Student: The target is the 4Fe-4S dicluster domain-containing protein from Thermoprotei.
Target sequence: MSGEITNVISKDNGRFRVNIIIDRCKECGLCVYVCPRRVLRISNRINKLGYRTVEPAHIERCIGCRSCEYVCPDFAIFIEVVKK
Starting binder sequence: GLERRLDEDEREFREIKREVERSDDGLEYLKFELYLMLDNIRDIMKDAMRLLRSASPSERSEYDRFIQRLMMFIMEVKRLHYEVMRKIEARNNQ

This is the structural model for those sequences.
């Protein structure tokens, strides 16, 4: 029971899923800057570290390029391909 | 300034990269050094983005180029970090 993921935001558009590990996000905004489809925004959710976390505000736009995952210095966001 | 801070991290990165290529000794220490480097780069990025928000139109392109340089460097550091992790896993599976 212990050790389960407690604070992950996930949204998908039927093809790609954006996952945010809330308590790793330190509000740098880099993923918002790099996203070519403007999927992400800084939210009003405050995590345990006191940072506003990123959220997938426009998941329908996600093309699965993984740029956000690659640039995150805190390993807080990752992309999955949605399986049937 | 911000460029000097990034130049220092890039120099340190090249040294770490050479150490990873040279041997499989000290991989856990190098992994830790790469984590610390990512923390430093994130702080540089936050400062750069703050300056971009207050930049005049004529200054904006310089800050955008610097942010792109930071993004490319983050990806290089993360790539080496994953390589070090794979080496540790391979060693531990022997």

Tutor: Keep in mind that every structure here, and every effect on binding, comes from a computed judgement of the interface, not from an experiment.

Student: Explain what Lys46 to Ser, in the binder's helix 2, does to the binding of the binder.

Tutor: It is predicted to leave binding about unchanged, so the starting design stays the incumbent. Lys46 hydrogen-bonds to the backbone of the target's Lys26 and rests against its Cys28. Ser46 only grazes Cys28. The shorter side chain gives up the bond, yet at no clear predicted cost, so that bond alone seems not to be decisive.

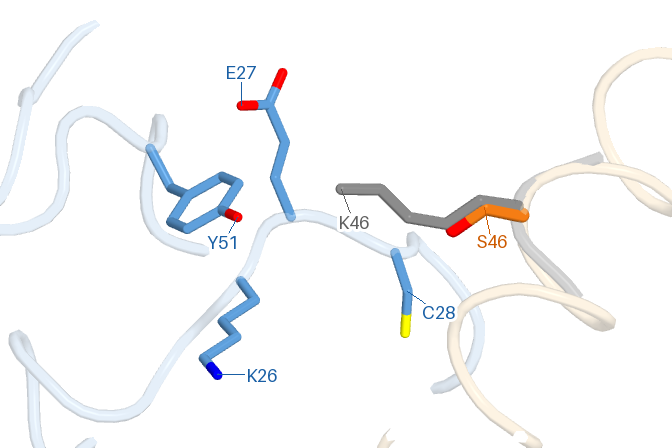
Lys46 to Ser, with the old side chain gray, the new one orange and target residues Lys26, Glu27, Cys28 and Tyr51 blue. These views use one predicted model apiece and draw its polar contacts as dashes; only those that persist from model to model count as bonds in the text.

Student: Would Lys46 to Arg likely compromise the hold of the binder on the target?

Tutor: Unlikely; the predicted hold stays about the same, and the incumbent is kept. Arg46 repeats what Lys46 does, with a hydrogen bond to the backbone of the target's Lys26 and contact with Cys28. Both side chains are long and positively charged, which probably explains the match.

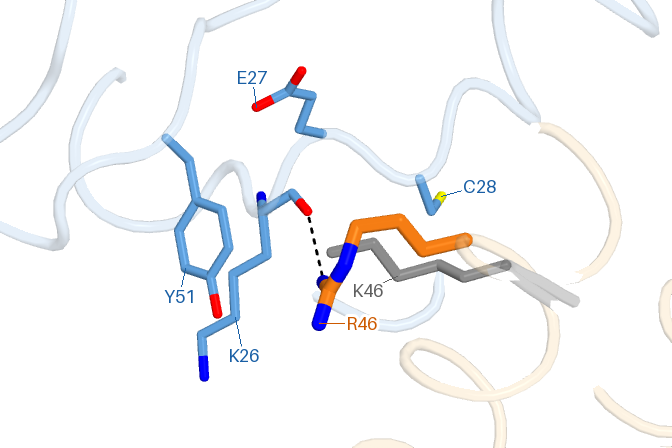
Lys46 to Arg beside target residues Lys26, Glu27, Cys28 and Tyr51.

Student: Is Lys78 to Val, in helix 3, expected to be affinity-enhancing or affinity-reducing?

Tutor: Expected to be reducing, and by a wide margin; the incumbent stands. Lys78 hydrogen-bonds to the backbone of the target's Glu69, Tyr70 and Cys72, and lies against Tyr70, Cys72 and Phe75. The mutant has no reliable modelled pose, so its own contacts can't be read. A likely reason is that Val's side chain cannot form hydrogen bonds at all.

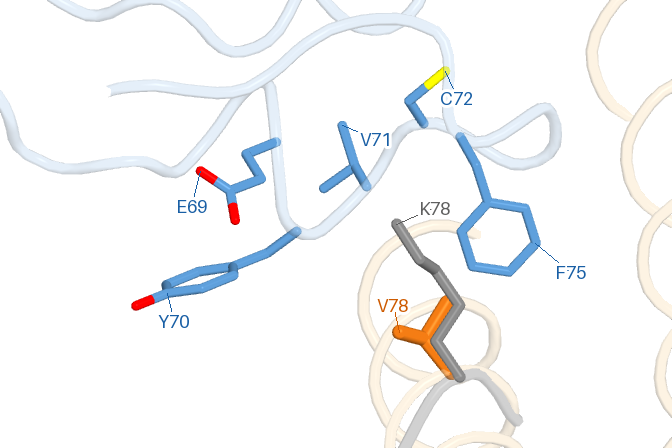
Lys78 to Val, laid onto the earlier design's pose, near target residues Glu69, Tyr70, Val71, Cys72 and Phe75.

Student: Is the Ile67 to Arg variant, also in helix 3, worth pursuing for binding?

Tutor: No, it is predicted to bind worse, and the incumbent remains. Ile67 sits against the target's Tyr33. With Arg67 the model settles on no trustworthy pose, so there are no new contacts to compare. Putting a charged side chain where a greasy one met an aromatic ring is the probable problem.

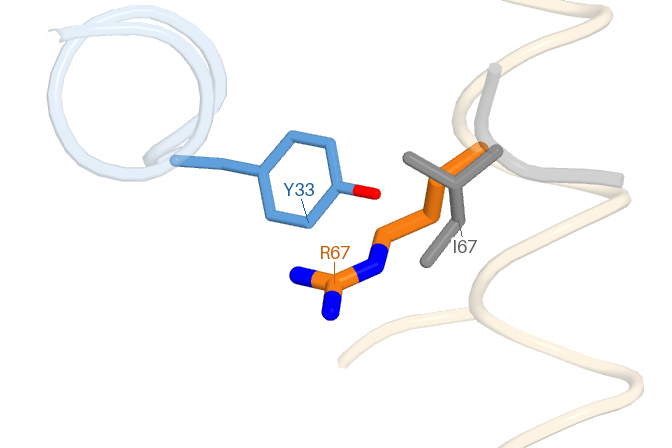
Ile67 to Arg facing target residue Tyr33.

Student: Explain what Arg42 to Gln, in helix 2, does to the binding of the binder.

Tutor: It is predicted to impair binding, so Arg42 stays in the incumbent. Arg42 forms a salt bridge with the target's Asp74 and touches Lys26, Cys28 and Pro73. Gln42 keeps those three neighbours but has only a hydrogen bond to Asp74. Elsewhere, the binder's Met49 loses its contact with the target's Leu30. Losing the charge pairing probably matters, even though Gln also removes a like charge near Lys26.

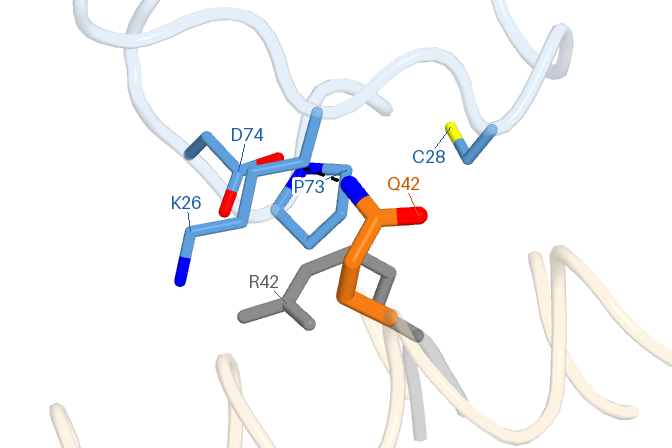
Arg42 to Gln among target residues Lys26, Cys28, Pro73 and Asp74.

Student: Would Asp64 to Glu, in helix 3, likely compromise the hold of the binder on the target?

Tutor: Unlikely; the hold is predicted to tighten, and this mutant becomes the incumbent. The contacts don't explain why. Asp64 hydrogen-bonds to the target's Tyr33, while Glu64 just brushes it, and Met49 loses its contact with Leu30. The negative charge is retained on a slightly longer side chain.

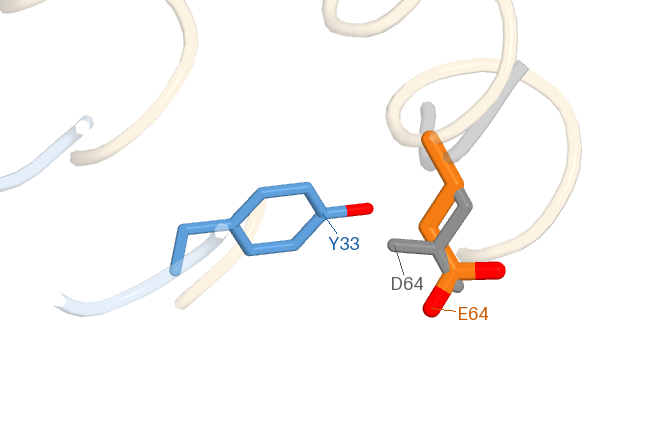
Asp64 to Glu near target residue Tyr33.

Student: With Glu64 in place, is Lys46 to Glu expected to be affinity-enhancing or affinity-reducing?

Tutor: Expected to be reducing, so the incumbent keeps Lys46. Glu46 still touches the target's Cys28 but loses the hydrogen bond to the backbone of Lys26, and the binder's Arg42 loses its contact with Asp74. Ser46 lost the same hydrogen bond without clear harm, so the switch from positive to negative charge is the likelier culprit.

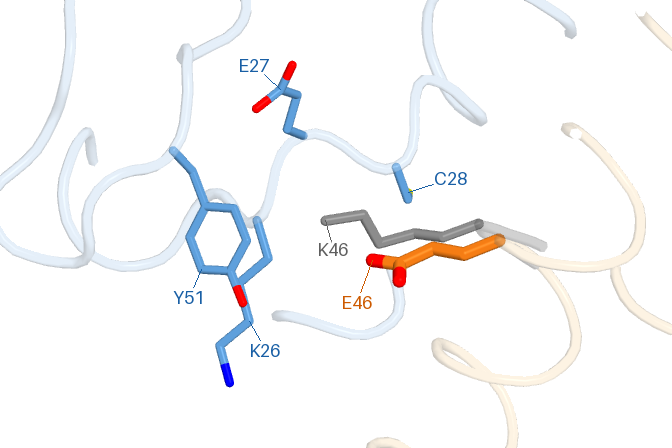
Lys46 to Glu beside target residues Lys26, Glu27, Cys28 and Tyr51.

Student: Is the Lys78 to Ile variant worth pursuing for binding?

Tutor: No, it is predicted to bind far worse, and the incumbent is unchanged. In the incumbent, Lys78 hydrogen-bonds to the backbone of the target's Glu69, Tyr70 and Cys72 and rests on Phe75. Ile78 yields no dependable pose. As with Val, a purely greasy side chain cannot replace those hydrogen bonds, which is probably why it fails in the model.

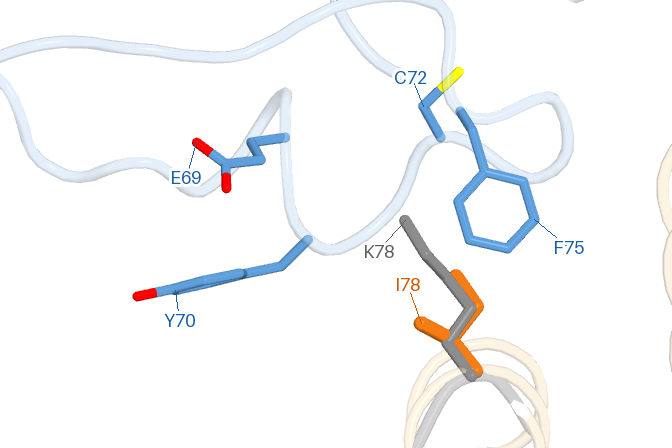
Lys78 to Ile, laid onto the earlier design's pose, near target residues Glu69, Tyr70, Cys72 and Phe75.

Student: Explain what Ile67 to Arg does to the binding of the binder now that residue 64 is Glu.

Tutor: It is predicted to impair binding severely, a larger drop than in the starting design, and Ile67 stays in the incumbent. Ile67 again lies against the target's Tyr33, and Arg67 again leaves the model without a clear pose. The same inference holds: this spot suits a greasy side chain, not a charged one.

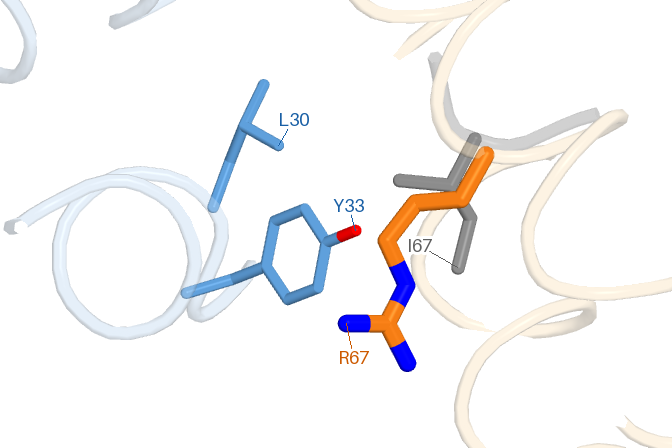
Ile67 to Arg near target residues Leu30 and Tyr33.

Student: Would Val77 to Thr, in helix 3, likely compromise the hold of the binder on the target?

Tutor: Unlikely; the hold is predicted to tighten, and the Thr77 mutant becomes the incumbent. Neither Val77 nor Thr77 has a steady contact with the target, so the interface offers no explanation. The two side chains are similar in size, but Thr is more polar. Any benefit would have to be indirect.

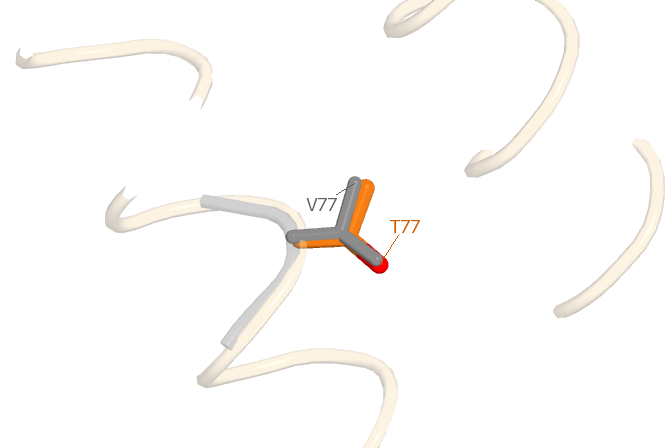
Val77 to Thr, at a position with no target residue close enough to be drawn.

Student: Is Met45 to Ser, in helix 2, expected to be affinity-enhancing or affinity-reducing?

Tutor: Expected to be enhancing, so this mutant is the new incumbent. Both Met45 and the much smaller Ser45 touch the target's Leu30. Elsewhere, Arg42 loses contact with Cys28, and Lys78 loses its hydrogen bond to the backbone of Tyr70. Those changes don't account for a gain; the contacts only suggest that a large greasy side chain isn't required here.

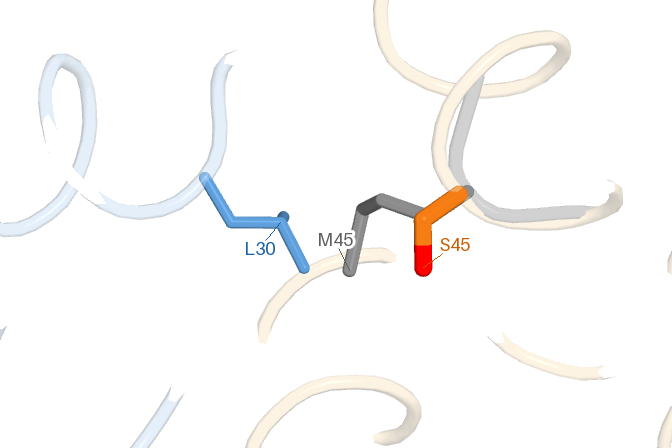
Met45 to Ser near target residue Leu30.

Student: Is the His81 to Trp variant, in helix 3, worth pursuing for binding?

Tutor: Not for binding; it is predicted to be about unchanged, and the incumbent keeps His81. Both side chains lie against the target's Phe75. Both are aromatic, which may be why one stands in for the other, and Trp's extra bulk brings no evident advantage.

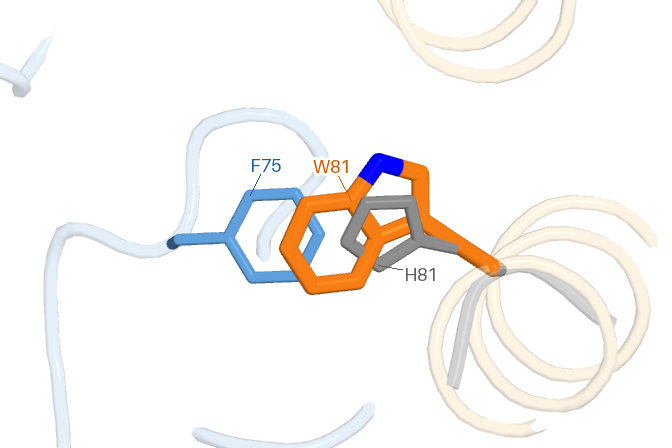
His81 to Trp against target residue Phe75.

Student: Explain what Lys46 to Leu does to the binding of the binder.

Tutor: It is predicted to impair binding, so Lys46 remains in the incumbent. Lys46 still has its hydrogen bond to the backbone of the target's Lys26 and its contact with Cys28. Leu46 merely skims Glu27 and Cys28. A greasy side chain finds little to pair with here, a plausible reason for it to fare worse than the small, polar Ser.

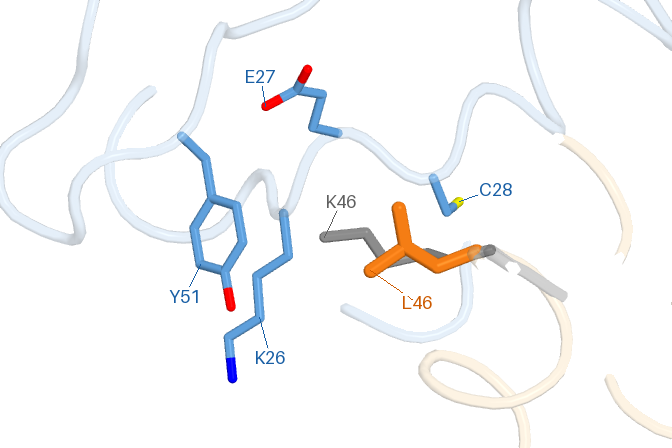
Lys46 to Leu beside target residues Lys26, Glu27, Cys28 and Tyr51.

Student: Would Glu64 to Asp, which restores the original residue, likely compromise the hold of the binder on the target?

Tutor: Unlikely; the predicted hold stays about the same, and the incumbent keeps Glu64. Asp64 regains the hydrogen bond to the target's Tyr33 that Glu64 lacks, yet shows no clear gain. So the earlier advantage of Glu64 isn't evident in this later background, and should be held loosely.

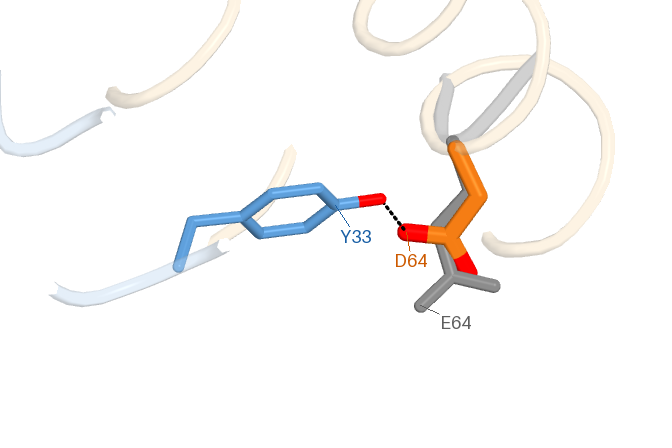
Glu64 to Asp near target residue Tyr33.

Student: Is Lys46 to Glu, now alongside Ser45 and Thr77, expected to be affinity-enhancing or affinity-reducing?

Tutor: Expected to be reducing, as before, and the incumbent stands. Glu46 loses the hydrogen bond to the backbone of the target's Lys26 and only grazes Cys28. Arg42 picks up a contact with Cys28, but that doesn't rescue the prediction. Negative charge again looks like the likely fault.

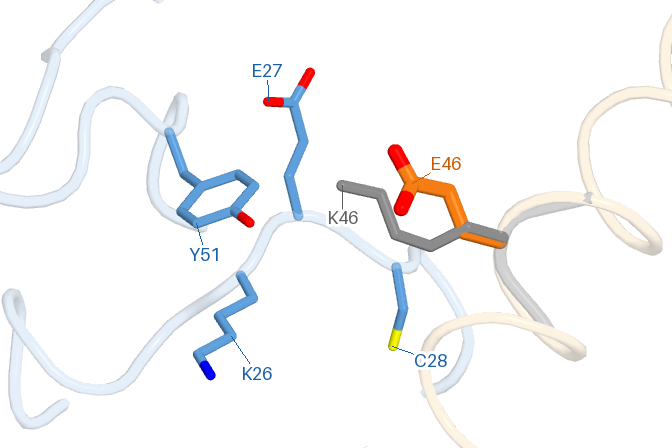
Lys46 to Glu, tried in the later background, beside target residues Lys26, Glu27, Cys28 and Tyr51.

Student: Is the Ile74 to Met variant, in helix 3, worth pursuing for binding?

Tutor: No, it is predicted to bind far worse, so the incumbent keeps Ile74. Ile74 touches the target's Val71 and Pro73. Met74 touches both and adds Leu30, while Lys78 regains its hydrogen bond to the backbone of Tyr70. However, Leu38 loses Pro73 and His81 loses Phe75. Perhaps the longer side chain disturbs its neighbours, though the contacts don't clearly explain so large a drop.

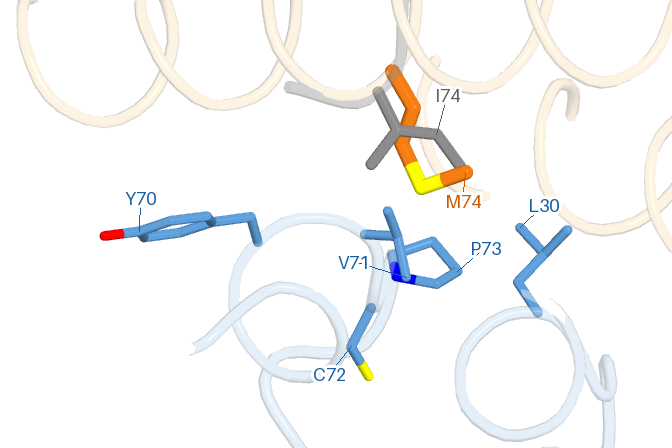
Ile74 to Met among target residues Leu30, Tyr70, Val71, Cys72 and Pro73.

Student: Explain what Glu64 to Lys does to the binding of the binder.

Tutor: It is predicted to leave binding about unchanged, and the incumbent keeps Glu64. Both side chains make only slight contact with the target's Tyr33. Reversing the charge costs nothing obvious, probably because the residue does little at the interface.

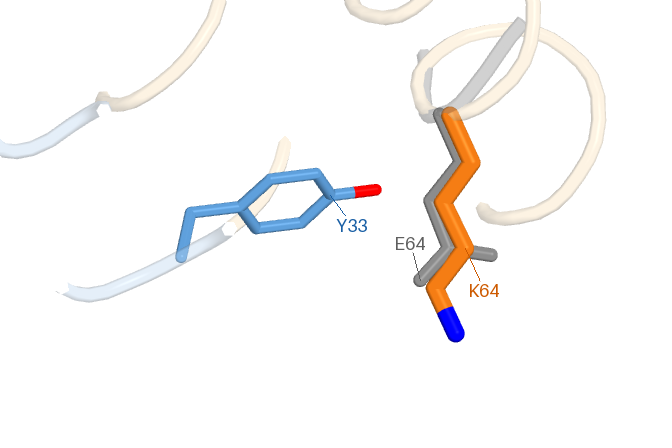
Glu64 to Lys near target residue Tyr33.

Student: Would Lys78 to Pro likely compromise the hold of the binder on the target?

Tutor: Yes, very likely; the hold is predicted to be far weaker, and the incumbent keeps Lys78. Here Lys78 hydrogen-bonds to the backbone of the target's Glu69 and Cys72 and rests on Phe75. Pro78 gives no reliable pose. Its side chain cannot make those hydrogen bonds, and Pro also tends to disrupt a helix, so either could contribute.

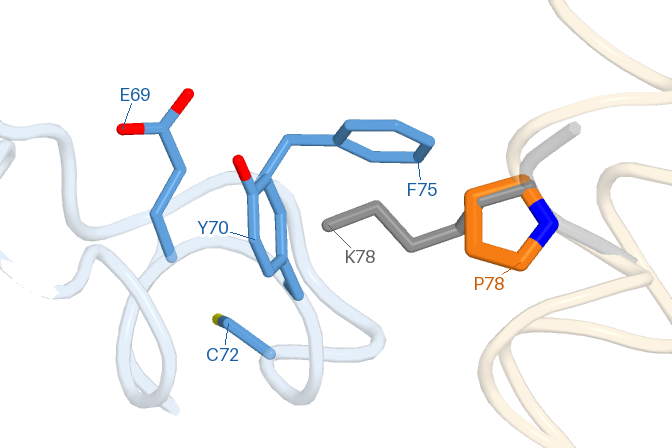
Lys78 to Pro, laid onto the earlier design's pose, near target residues Glu69, Tyr70, Cys72 and Phe75.

Student: Which design is the overall best, then?

Tutor: The incumbent carrying Asp64 to Glu, Val77 to Thr and Met45 to Ser, which is predicted to bind far better than the starting design.
Final binder sequence: GLERRLDEDEREFREIKREVERSDDGLEYLKFELYLMLDNIRDISKDAMRLLRSASPSERSEYERFIQRLMMFIMETKRLHYEVMRKIEARNNQ

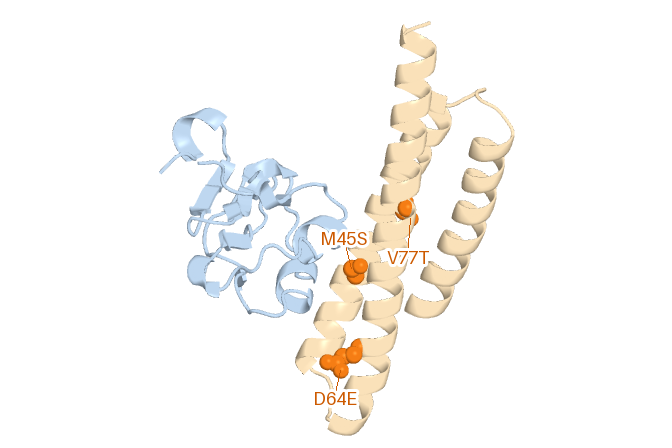
The whole final complex, with the target pale blue, the binder pale orange and the side chains that differ from the start shown as orange spheres.

Student: What does this target want from a binder?

Tutor: The predictions favor a long, positively charged side chain at position 78, reaching the backbone of the target's Glu69 and Cys72; Val, Ile and Pro all fail badly there. They favor Arg at 42, paired with Asp74, over neutral Gln. At 67, facing Tyr33, they favor greasy Ile and warn against Arg. At 74, against Val71 and Pro73, Ile is preferred, and even the similarly greasy Met is costly.

Position 46, beside Lys26 and Cys28, accepts Lys, Arg or Ser, but Glu and Leu should be avoided. Position 81 accepts His or Trp against Phe75. Position 64 is forgiving, and the gain first seen with Glu is uncertain. Ser45 and Thr77 are favored, though their contacts don't say why. Leu38, Met49, Met71, Met75 and Tyr82 also line the modelled interface, but no replacement tests them, so how much each matters remains open.